The target is a bacterial NusG-like N-terminal domain-containing protein.

Target sequence: MRPSDTHEAARWYVVYTKPAQEDIVEKHLHTANIEVLNPAVRKKRFYKGRLRMIVEKLFPCYVFARFDPERDYRLIKYTRGVRYVIGSRSGTPYTVDESIIESILSRMKDGFIDLSAKELKPGDRLVITDGPMSGFEGVFLCERPKDRVLILLREISCRLEIEKQAVSLTSR

Starting binder: MTEEERKEKNKERLKKVLKEVEKMKIKSGMLRIKFYDEKGNMMAFLMAPIKSTEKAKEILNYFIEKVEKGEIKNLKVRGEFEEK

Modelled complex:
């Protein structure tokens, strides 16, 4: 018979926090030796004619915490800034798949998740994935203010300005 | 407003500008098209310099076809043209 895994009872869970209290909850839980994942995104935003670097939470009002519910559930639940642990109506917390946590961690660089891992280059082939022109194809020309891009539409050779998040690189 | 009614209004807007263009020998101009989602947010903006009547017609007919196929939910179009 193989020995039991010493981590068998500790799993990842989702902790729902009060607005803007994610960092405070993370600090309190770390003090109690609870492992926490509180991912943030760093991005540029154009505001009143200036390009500014902003930091946003990837999951506002949520942090991930690794703990044993039988030992630490009440500690977590009554931590200042915590609303509740996501779970069933009976109060049994739902686990988070380890592969999801690993995916988040693998995308973190210098403490932040990089949603655009590569800079777009003029000539990159794009497809529109969201909004009224979904499925239209084009090539990247340049970035525009307010997180927009200028693209040249393939079929009609017209310039279109659209939100950067509405386009994706063509896999080929 | 029904999806079919919206489609017809979008086509009518484009066709109105197309009819104006068809009457002209365009020297220069600008064609502007704004694309909106169902909530009224502007999602995309096309601005096309126009150097000929043929180019203006090409762009307008292209978007009329896309509206007919239901690929565009809502738009506004404006053309400003100088004749020869």
């Amino acid at each position: 018979m193989r020995p039991s895994d010493t981590h068998e009872a500790a799993r990842w869970y989702v902790v729902y926090t009060k607005p803007a209290q994610e960092d405070i909850v993370e600090k309190h839980l770390h003090t109690a030796n609870i492992e926490v994942l509180n991912p943030a995104v760093r991005k540029k935003r154009f505001y009143k004619g200036r390009l500014r670097m902003i930091v946003e939470k990837l999951f506002p009002c949520y942090v991930f915490a690794r703990f044993d519910p039988e030992r630490d559930y009440r500690l977590i639940k009554y931590t200042r800034g915590v609303r509740y642990v996501i779970g069933s109506r009976s109060g049994t917390p739902y686990t988070v798949d380890e592969s999801i946590i690993e995916s988040i961690l693998s995308r973190m660089k210098d403490g932040f998740i990089d949603l655009s891992a590569k800079e777009l280059k003029p000539g990159d082939r794009l497809v529109i994935t969201d909004g009224p022109m979904s499925g239209f194809e084009g090539v990247f020309l340049c970035e525009r203010p307010k997180d927009r891009v200028l693209i040249l539409l393939r079929e009609i050779s017209c310039r279109l300005e659209i939100e950067k998040q509405a386009v994706s690189l063509t896999s080929r | 407003m029904t999806e079919e009614e919206r489609k017809e209004k979008n086509k009518e807007r484009l066709k109105k500008v197309l009819k104006e263009v068809e009457k002209m020998k365009i020297k220069s101009g600008m064609l502007r098209i704004k694309f909106y989602d169902e909530k009224g947010n502007m999602m995309a903006f096309l601005m096309a310099p126009i150097k000929s009547t043929e180019k203006a017609k090409e762009i307008l007919n292209y978007f009329i076809e896309k509206v007919e196929k239901g690929e565009i939910k809502n738009l506004k179009v404006r053309g400003e043209f100088e004749e020869k």

Every structure and binding outcome described here comes from computer prediction, and none has been measured in an experiment.

The first mutant carries Met43Leu, in the binder's second strand, where the methionine rests against the target's Pro132. Predicted affinity falls sharply, and the starting design remains the incumbent. The model cannot place the mutant with confidence, so there are no new contacts to examine. A shorter, purely hydrocarbon side chain may be a poor match for a spot close to the target's acidic Glu163.

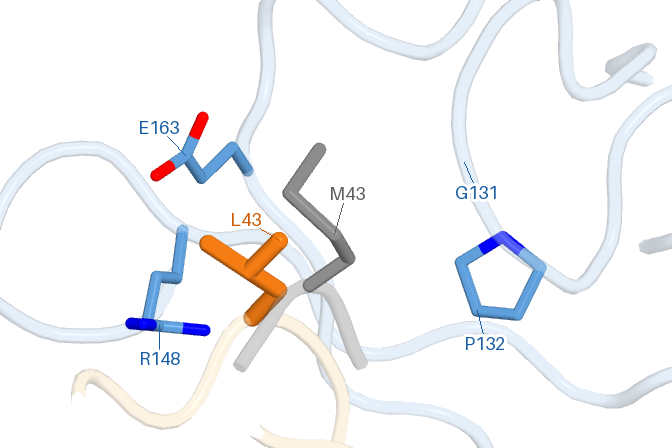
Met43Leu beside the target's Gly131, Pro132, Arg148 and Glu163, with the old side chain in gray, the new one in orange and target residues in blue. Throughout, dashed lines are the polar contacts of just the one model drawn; some don't hold up in repeat predictions, and the text doesn't count them.

Further along the same strand, Leu46Met replaces a leucine that packs against the target's Cys158. The modelled interaction gets weaker, and the edit is dropped. Methionine still reaches Cys158, and the binder's Phe45 gains contact with the target's Glu161, but the binder's Phe35 loses the target's Leu160. The longer, more flexible side chain seems to disturb the hydrophobic packing around it.

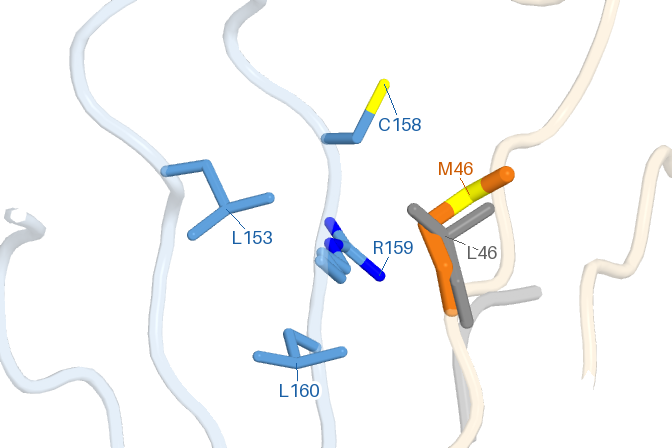
Leu46Met with the target's Leu153, Cys158, Arg159 and Leu160.

Tyr62Phe removes a hydroxyl from the binder's second helix. The tyrosine lies against the target's Phe136, Glu155 and Ile156, and also hydrogen-bonds to Glu155. Predicted affinity is essentially unchanged, so the incumbent stays. Phenylalanine keeps all the packing and gives up only the hydrogen bond, which suggests that the hydroxyl adds little.

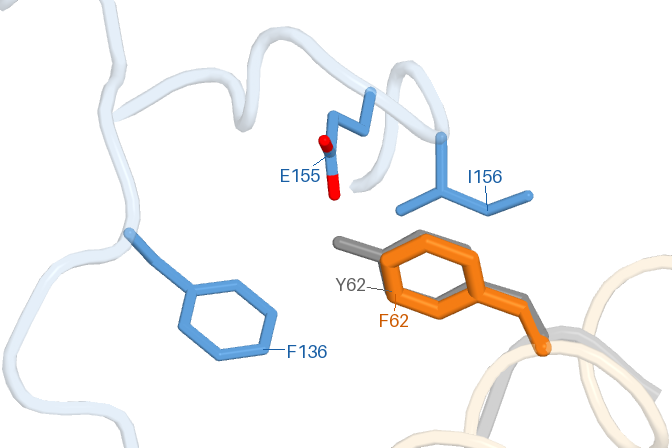
Tyr62Phe with the target's Phe136, Glu155 and Ile156.

In the binder's first strand, Phe35 sits on the target's Met133 and Leu160, and the next mutant makes the edit Phe35Leu. The calculation strongly disfavors it and finds no reliable binding arrangement. Leucine is hydrophobic too, but it is smaller and lacks a flat ring, so it probably cannot cover both target side chains. Phe35 is retained.

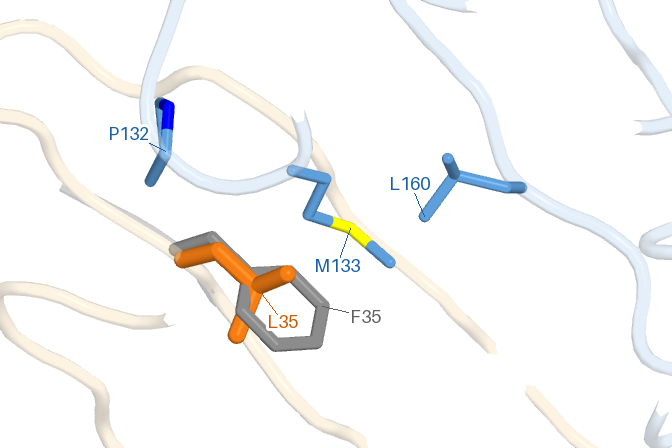
Phe35Leu laid onto the incumbent's pose, near the target's Pro132, Met133 and Leu160.

Leu46Tyr puts an aromatic ring and a hydroxyl where the binder's leucine meets the target's Cys158. This is predicted to diminish binding greatly, and it is not kept. The resulting complex is too uncertain to interpret. Tyrosine may be too bulky for the space, or its hydroxyl may be buried without a partner.

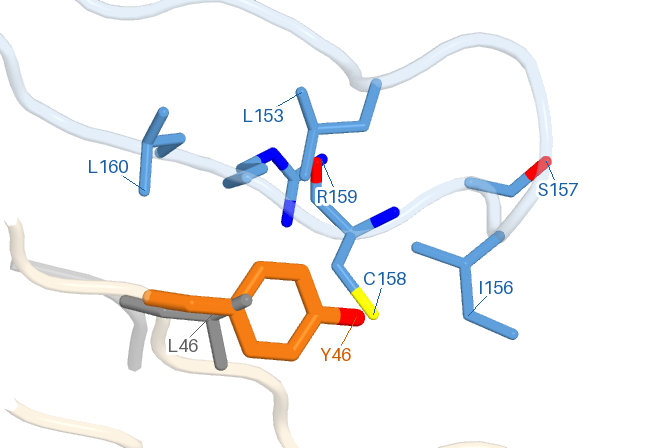
Leu46Tyr laid onto the incumbent's pose, among the target's Leu153, Ile156, Cys158 and Leu160.

Lys66Glu reverses a charge on the binder's second helix, where the lysine packs against the target's Phe136 and forms a salt bridge with its Glu155. The modelled interaction gets much weaker, with no dependable pose, and the lysine stays. The likely cause is electrostatic, since glutamate would replace attraction to Glu155 with repulsion. Its shorter chain also offers less surface to Phe136.

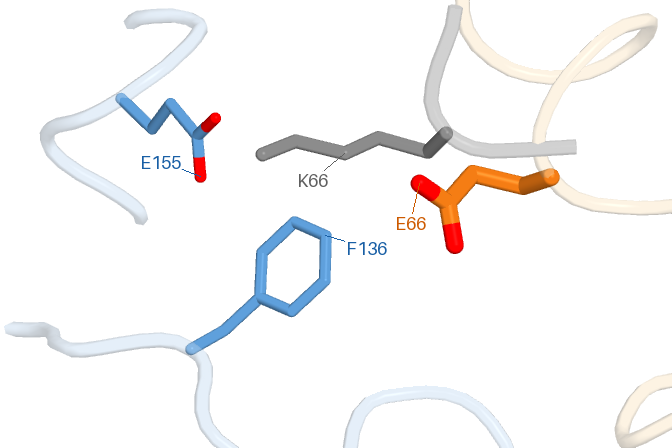
Lys66Glu with the target's Phe136 and Glu155.

Tyr62Ala cuts the binder's tyrosine back to a methyl group, removing the ring that touches the target's Phe136, Glu155 and Ile156. Predicted affinity falls steeply, and the edit is discarded. The model no longer settles on how the two proteins meet. Since phenylalanine is tolerated here and alanine is not, the ring's packing appears to be what this position contributes.

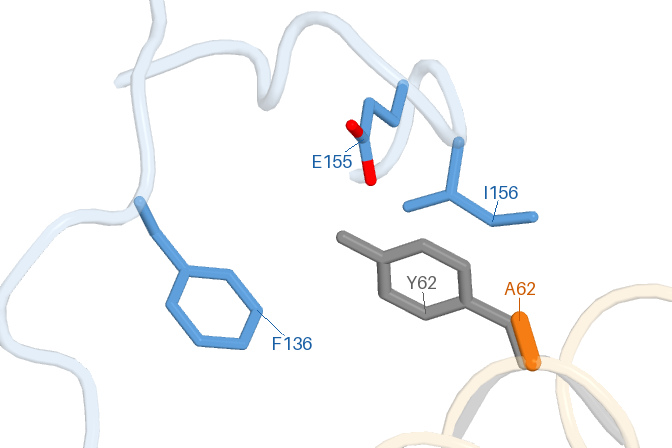
Tyr62Ala laid onto the incumbent's pose, beside the target's Phe136, Glu155 and Ile156.

With Leu46Phe, the binder's leucine against the target's Cys158 becomes an aromatic residue without a hydroxyl. The mutant is heavily disfavored by the calculation and yields no trustworthy complex, so the incumbent holds. Phenylalanine and tyrosine fare alike, which points to the size and rigidity of the ring as the difficulty, more than to tyrosine's polar tip.

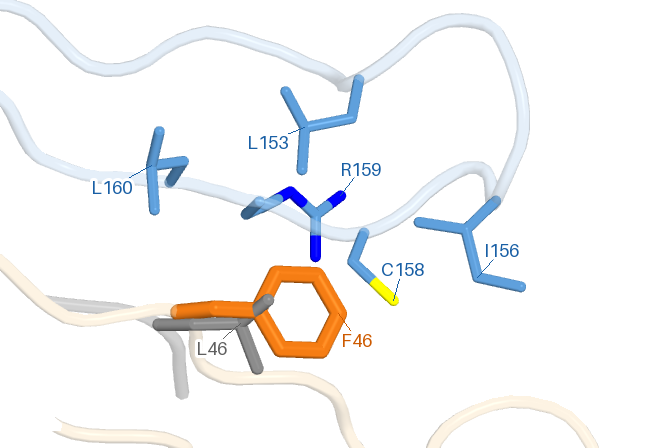
Leu46Phe laid onto the incumbent's pose, among the target's Leu153, Ile156, Cys158 and Leu160.

Lys73Gly removes a side chain from a binder loop that only grazes the target's Pro132 at this position. Predicted binding drops a long way, and the edit is set aside. No confident placement emerges, and so faint a contact does not explain the loss. One possibility is that glycine loosens the loop and unsettles neighboring residues.

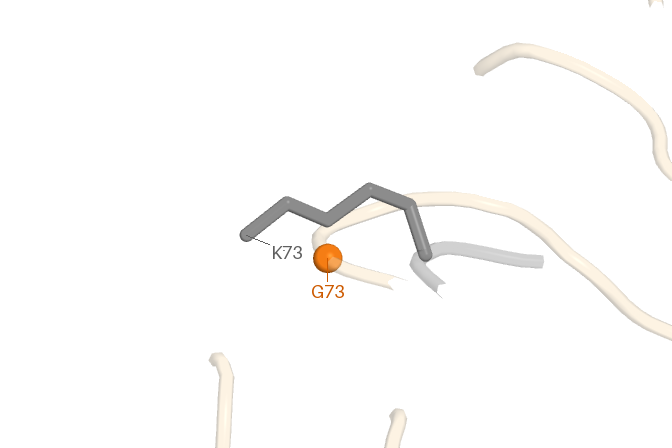
Lys73Gly laid onto the incumbent's pose, with no target residue near enough to be drawn.

In the same loop, Glu71Gln neutralizes a glutamate that brushes the target's Pro132, Met133 and Phe136. Predicted affinity rises, and this mutant becomes the incumbent. Gln71 now packs properly against Phe136. Glutamine has nearly the shape of glutamate but no charge, so it probably pays a smaller price for giving up water to lie against a hydrophobic ring.

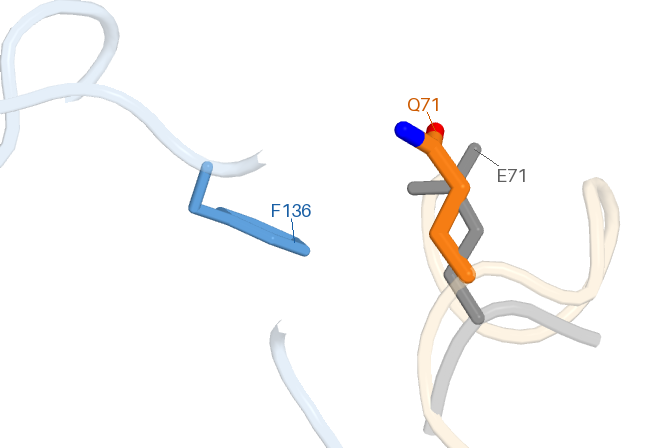
Glu71Gln with the target's Phe136.

On this new background, Phe63Trp enlarges a residue of the binder's second helix that has only glancing contact with the target's Met133 and Leu153. The edit is predicted to diminish binding severely and is not carried forward. The model gives no credible pose. Light contact need not mean spare room, and the larger ring may crowd either the target or the binder's own core.

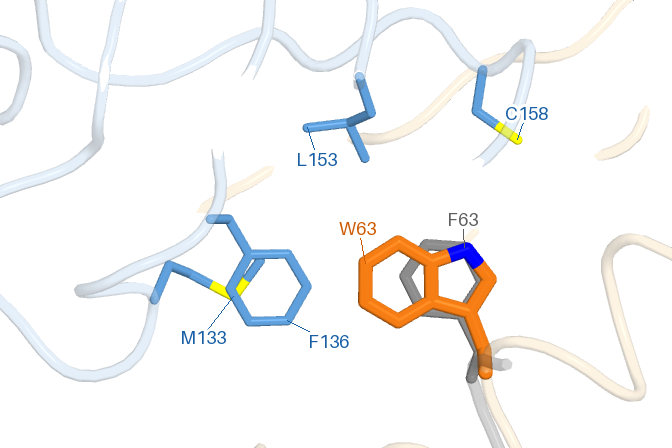
Phe63Trp with the target's Met133, Phe136, Leu153 and Cys158.

Met43Asn places a short polar side chain where the binder's methionine lies on the target's Pro132. The modelled interaction is about as strong as before, and the incumbent is unchanged. Asn43 keeps the Pro132 contact, while the binder's Ile72 picks up the target's Met133. Asparagine is close to leucine in size yet is tolerated, which suggests that polarity suits this spot, with the target's Asp130 and Glu163 nearby.

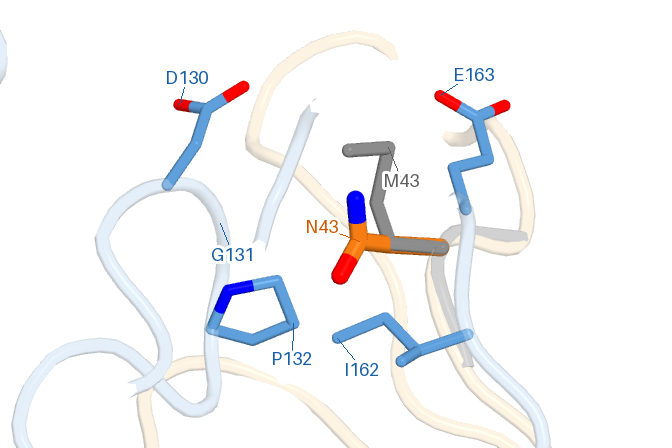
Met43Asn with the target's Asp130, Gly131, Pro132, Ile162 and Glu163.

Phe35Arg brings a positive charge to a binder position that, in the incumbent, packs on the target's Pro132, Met133 and Leu160. Predicted affinity falls drastically, and the phenylalanine is kept. The mutant cannot be positioned with any certainty. All three partners are nonpolar, so arginine would probably bury its charge while also giving up the ring's broad hydrophobic face.

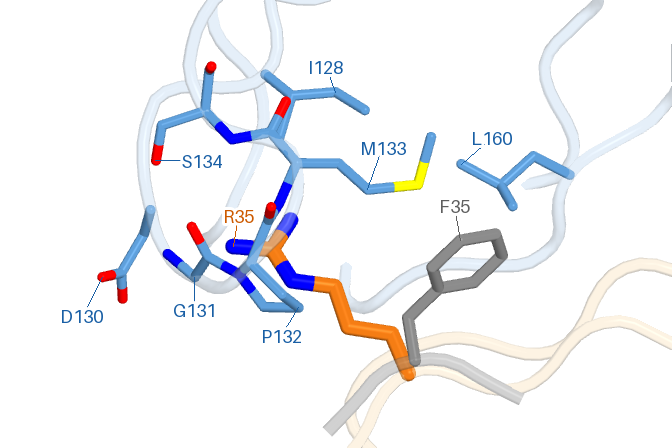
Phe35Arg laid onto the incumbent's pose, near the target's Asp130, Pro132, Met133 and Leu160.

Phe35Trp offers a larger aromatic ring to the same target patch of Pro132, Met133 and Leu160. The calculation rates it about level with the incumbent, which stays in place. Trp35 holds Pro132 and Met133 but not Leu160, and the binder's second strand shifts. Binder residues Met43, Ala44 and Leu46 lose their packing on the target's Pro132, Leu160 and Cys158, respectively. In exchange, the binder's Met42 meets the target's Arg148, its Met47 meets Arg159, and its Met43 forms a backbone hydrogen bond with Glu163. An aromatic ring seems to be what position 35 needs, with extra bulk merely trading one set of contacts for another.

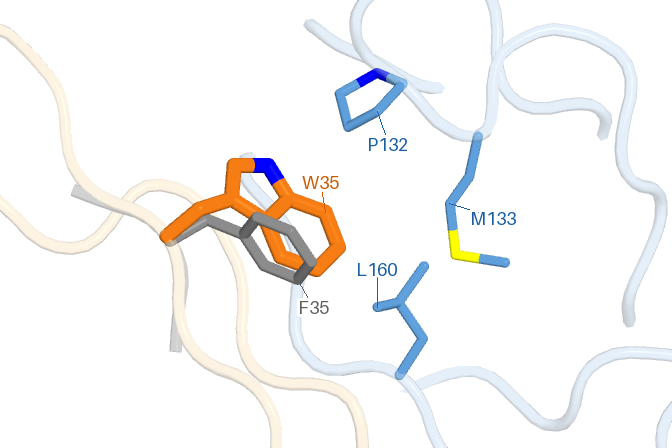
Phe35Trp with the target's Pro132, Met133 and Leu160, the old binder being laid onto the new pose.

Met43Arg swaps the binder's methionine on the target's Pro132 for a long, positively charged side chain. It is predicted to boost binding greatly, and the mutant, which also carries Gln71, takes over as the incumbent. Arg43 still packs on Pro132 and adds salt bridges to the target's Asp130 and Glu163. The binder's Ile72 also gains the target's Met133, but that happens with asparagine too, without benefit, so the salt bridges are the likelier cause. Arginine's stem can do the methionine's packing while its tip pairs with both acids.

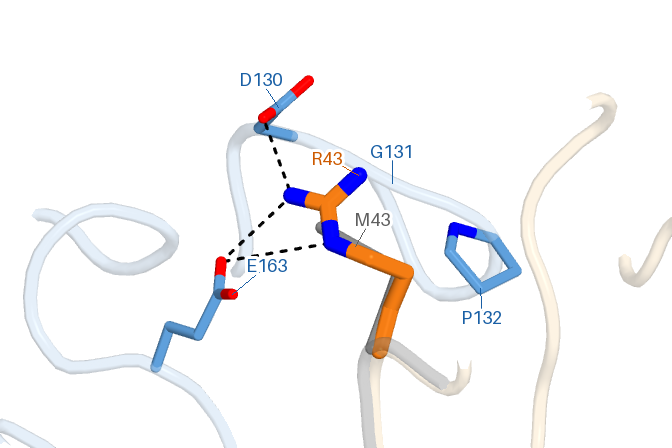
Met43Arg with the target's Asp130, Gly131, Pro132 and Glu163.

Next door in the binder, Ala44Gln lengthens a small residue that packs against the target's Leu160 and Ile162. The modelled interaction becomes far weaker, and Ala44 stays. No well-defined complex is found. Glutamine probably does not fit against these hydrophobic side chains, and it could push apart the strands where the binder's Phe45 makes a backbone hydrogen bond with the target's Glu161.

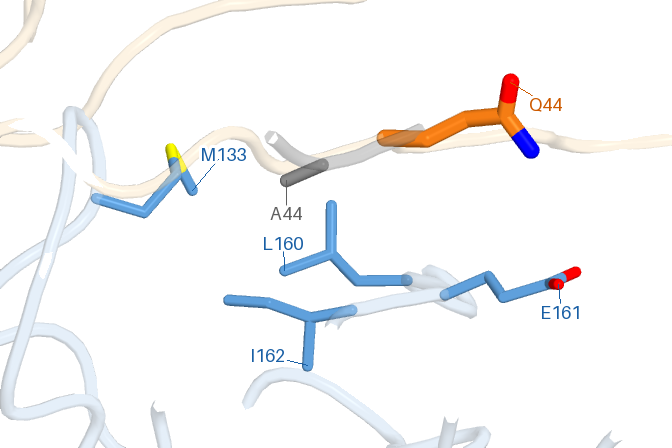
Ala44Gln laid onto the incumbent's pose, near the target's Met133, Leu160, Glu161 and Ile162.

Leu46Ala shrinks the binder residue that covers the target's Cys158. Predicted affinity falls by a wide margin, and the edit is rejected. Ala46 only skims the target's Cys158, Arg159 and Leu160. The binder's Ala48, Ile59 and Leu75 find new contacts with the target's Cys158, Ile156 and Pro132, respectively, but Phe35 loses Pro132 and Leu160, and Arg43 loses its salt bridge to Asp130. The binder appears to shift around the gap at the expense of better contacts. With smaller, longer and aromatic replacements all disfavored, leucine's particular shape seems to matter.

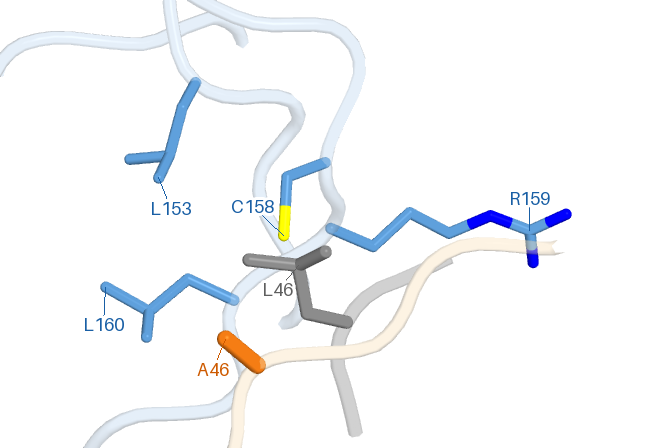
Leu46Ala with the target's Leu153, Cys158, Arg159 and Leu160.

Asp37Glu extends an acidic side chain in a binder loop that makes only marginal contact with the target's Pro132. The edit is disfavored by the calculation, and the incumbent stands. Glu37 is just as peripheral. Elsewhere, the binder's Lys55 hydrogen-bonds to the backbone of the target's Ile156 and its Phe63 packs on that residue, while its Glu58 loses Ile156 and its Ile72 loses the target's Met133. These scattered changes do not clearly explain the result, though the shorter aspartate may support the loop's shape better.

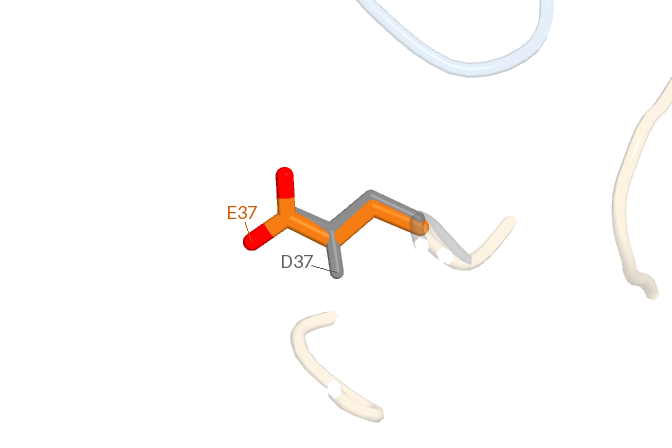
Asp37Glu, with no target residue close enough to be drawn.

The best design overall combines Glu71Gln and Met43Arg. Its predicted binding is much stronger than that of the starting design, and its interface is modelled with confidence.

Final binder: MTEEERKEKNKERLKKVLKEVEKMKIKSGMLRIKFYDEKGNMRAFLMAPIKSTEKAKEILNYFIEKVEKGQIKNLKVRGEFEEK

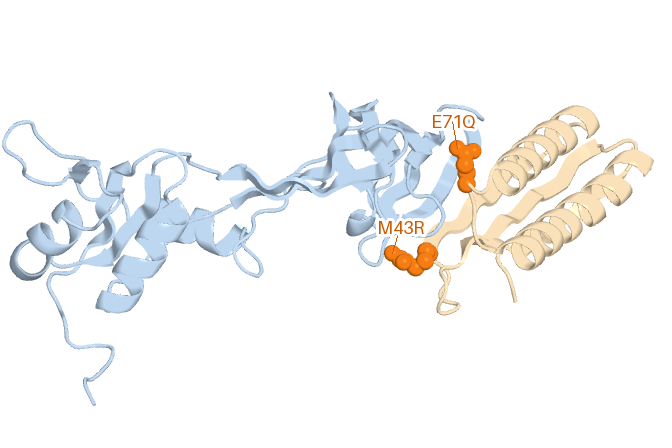
The whole final complex, with the target in pale blue, the binder in pale orange and the changed side chains, Arg43 and Gln71, as orange spheres.

For this target, the predictions favor a closely fitted hydrophobic center beside a strand pairing, in which the binder's Phe45 hydrogen-bonds through its backbone to the target's Glu161. Binder position 35 needs an aromatic ring over the target's Pro132, Met133 and Leu160. Position 44 does best staying small against Leu160 and Ile162, and position 46 prefers leucine against Cys158. Position 62 needs a ring on the target's Phe136, Glu155 and Ile156, with the hydroxyl optional. The binder's Glu58, Ile59 and Ile72 also pack at the interface, but their preferences are untested.

Around that center, the predictions favor long, positive side chains facing the target's acids: binder Arg43 for Asp130 and Glu163, and binder Lys66 for Glu155. Against the target's Phe136, neutral glutamine at binder position 71 is preferred to glutamate. The binder edits to avoid are extra bulk at 44, 46 or 63, lost packing at 35, 46 or 62, arginine at 35, leucine at 43 and a negative charge at 66. Loop residues Asp37 and Lys73 also call for care, since the edits tried there lower predicted affinity even though both lie at the very edge of the interface.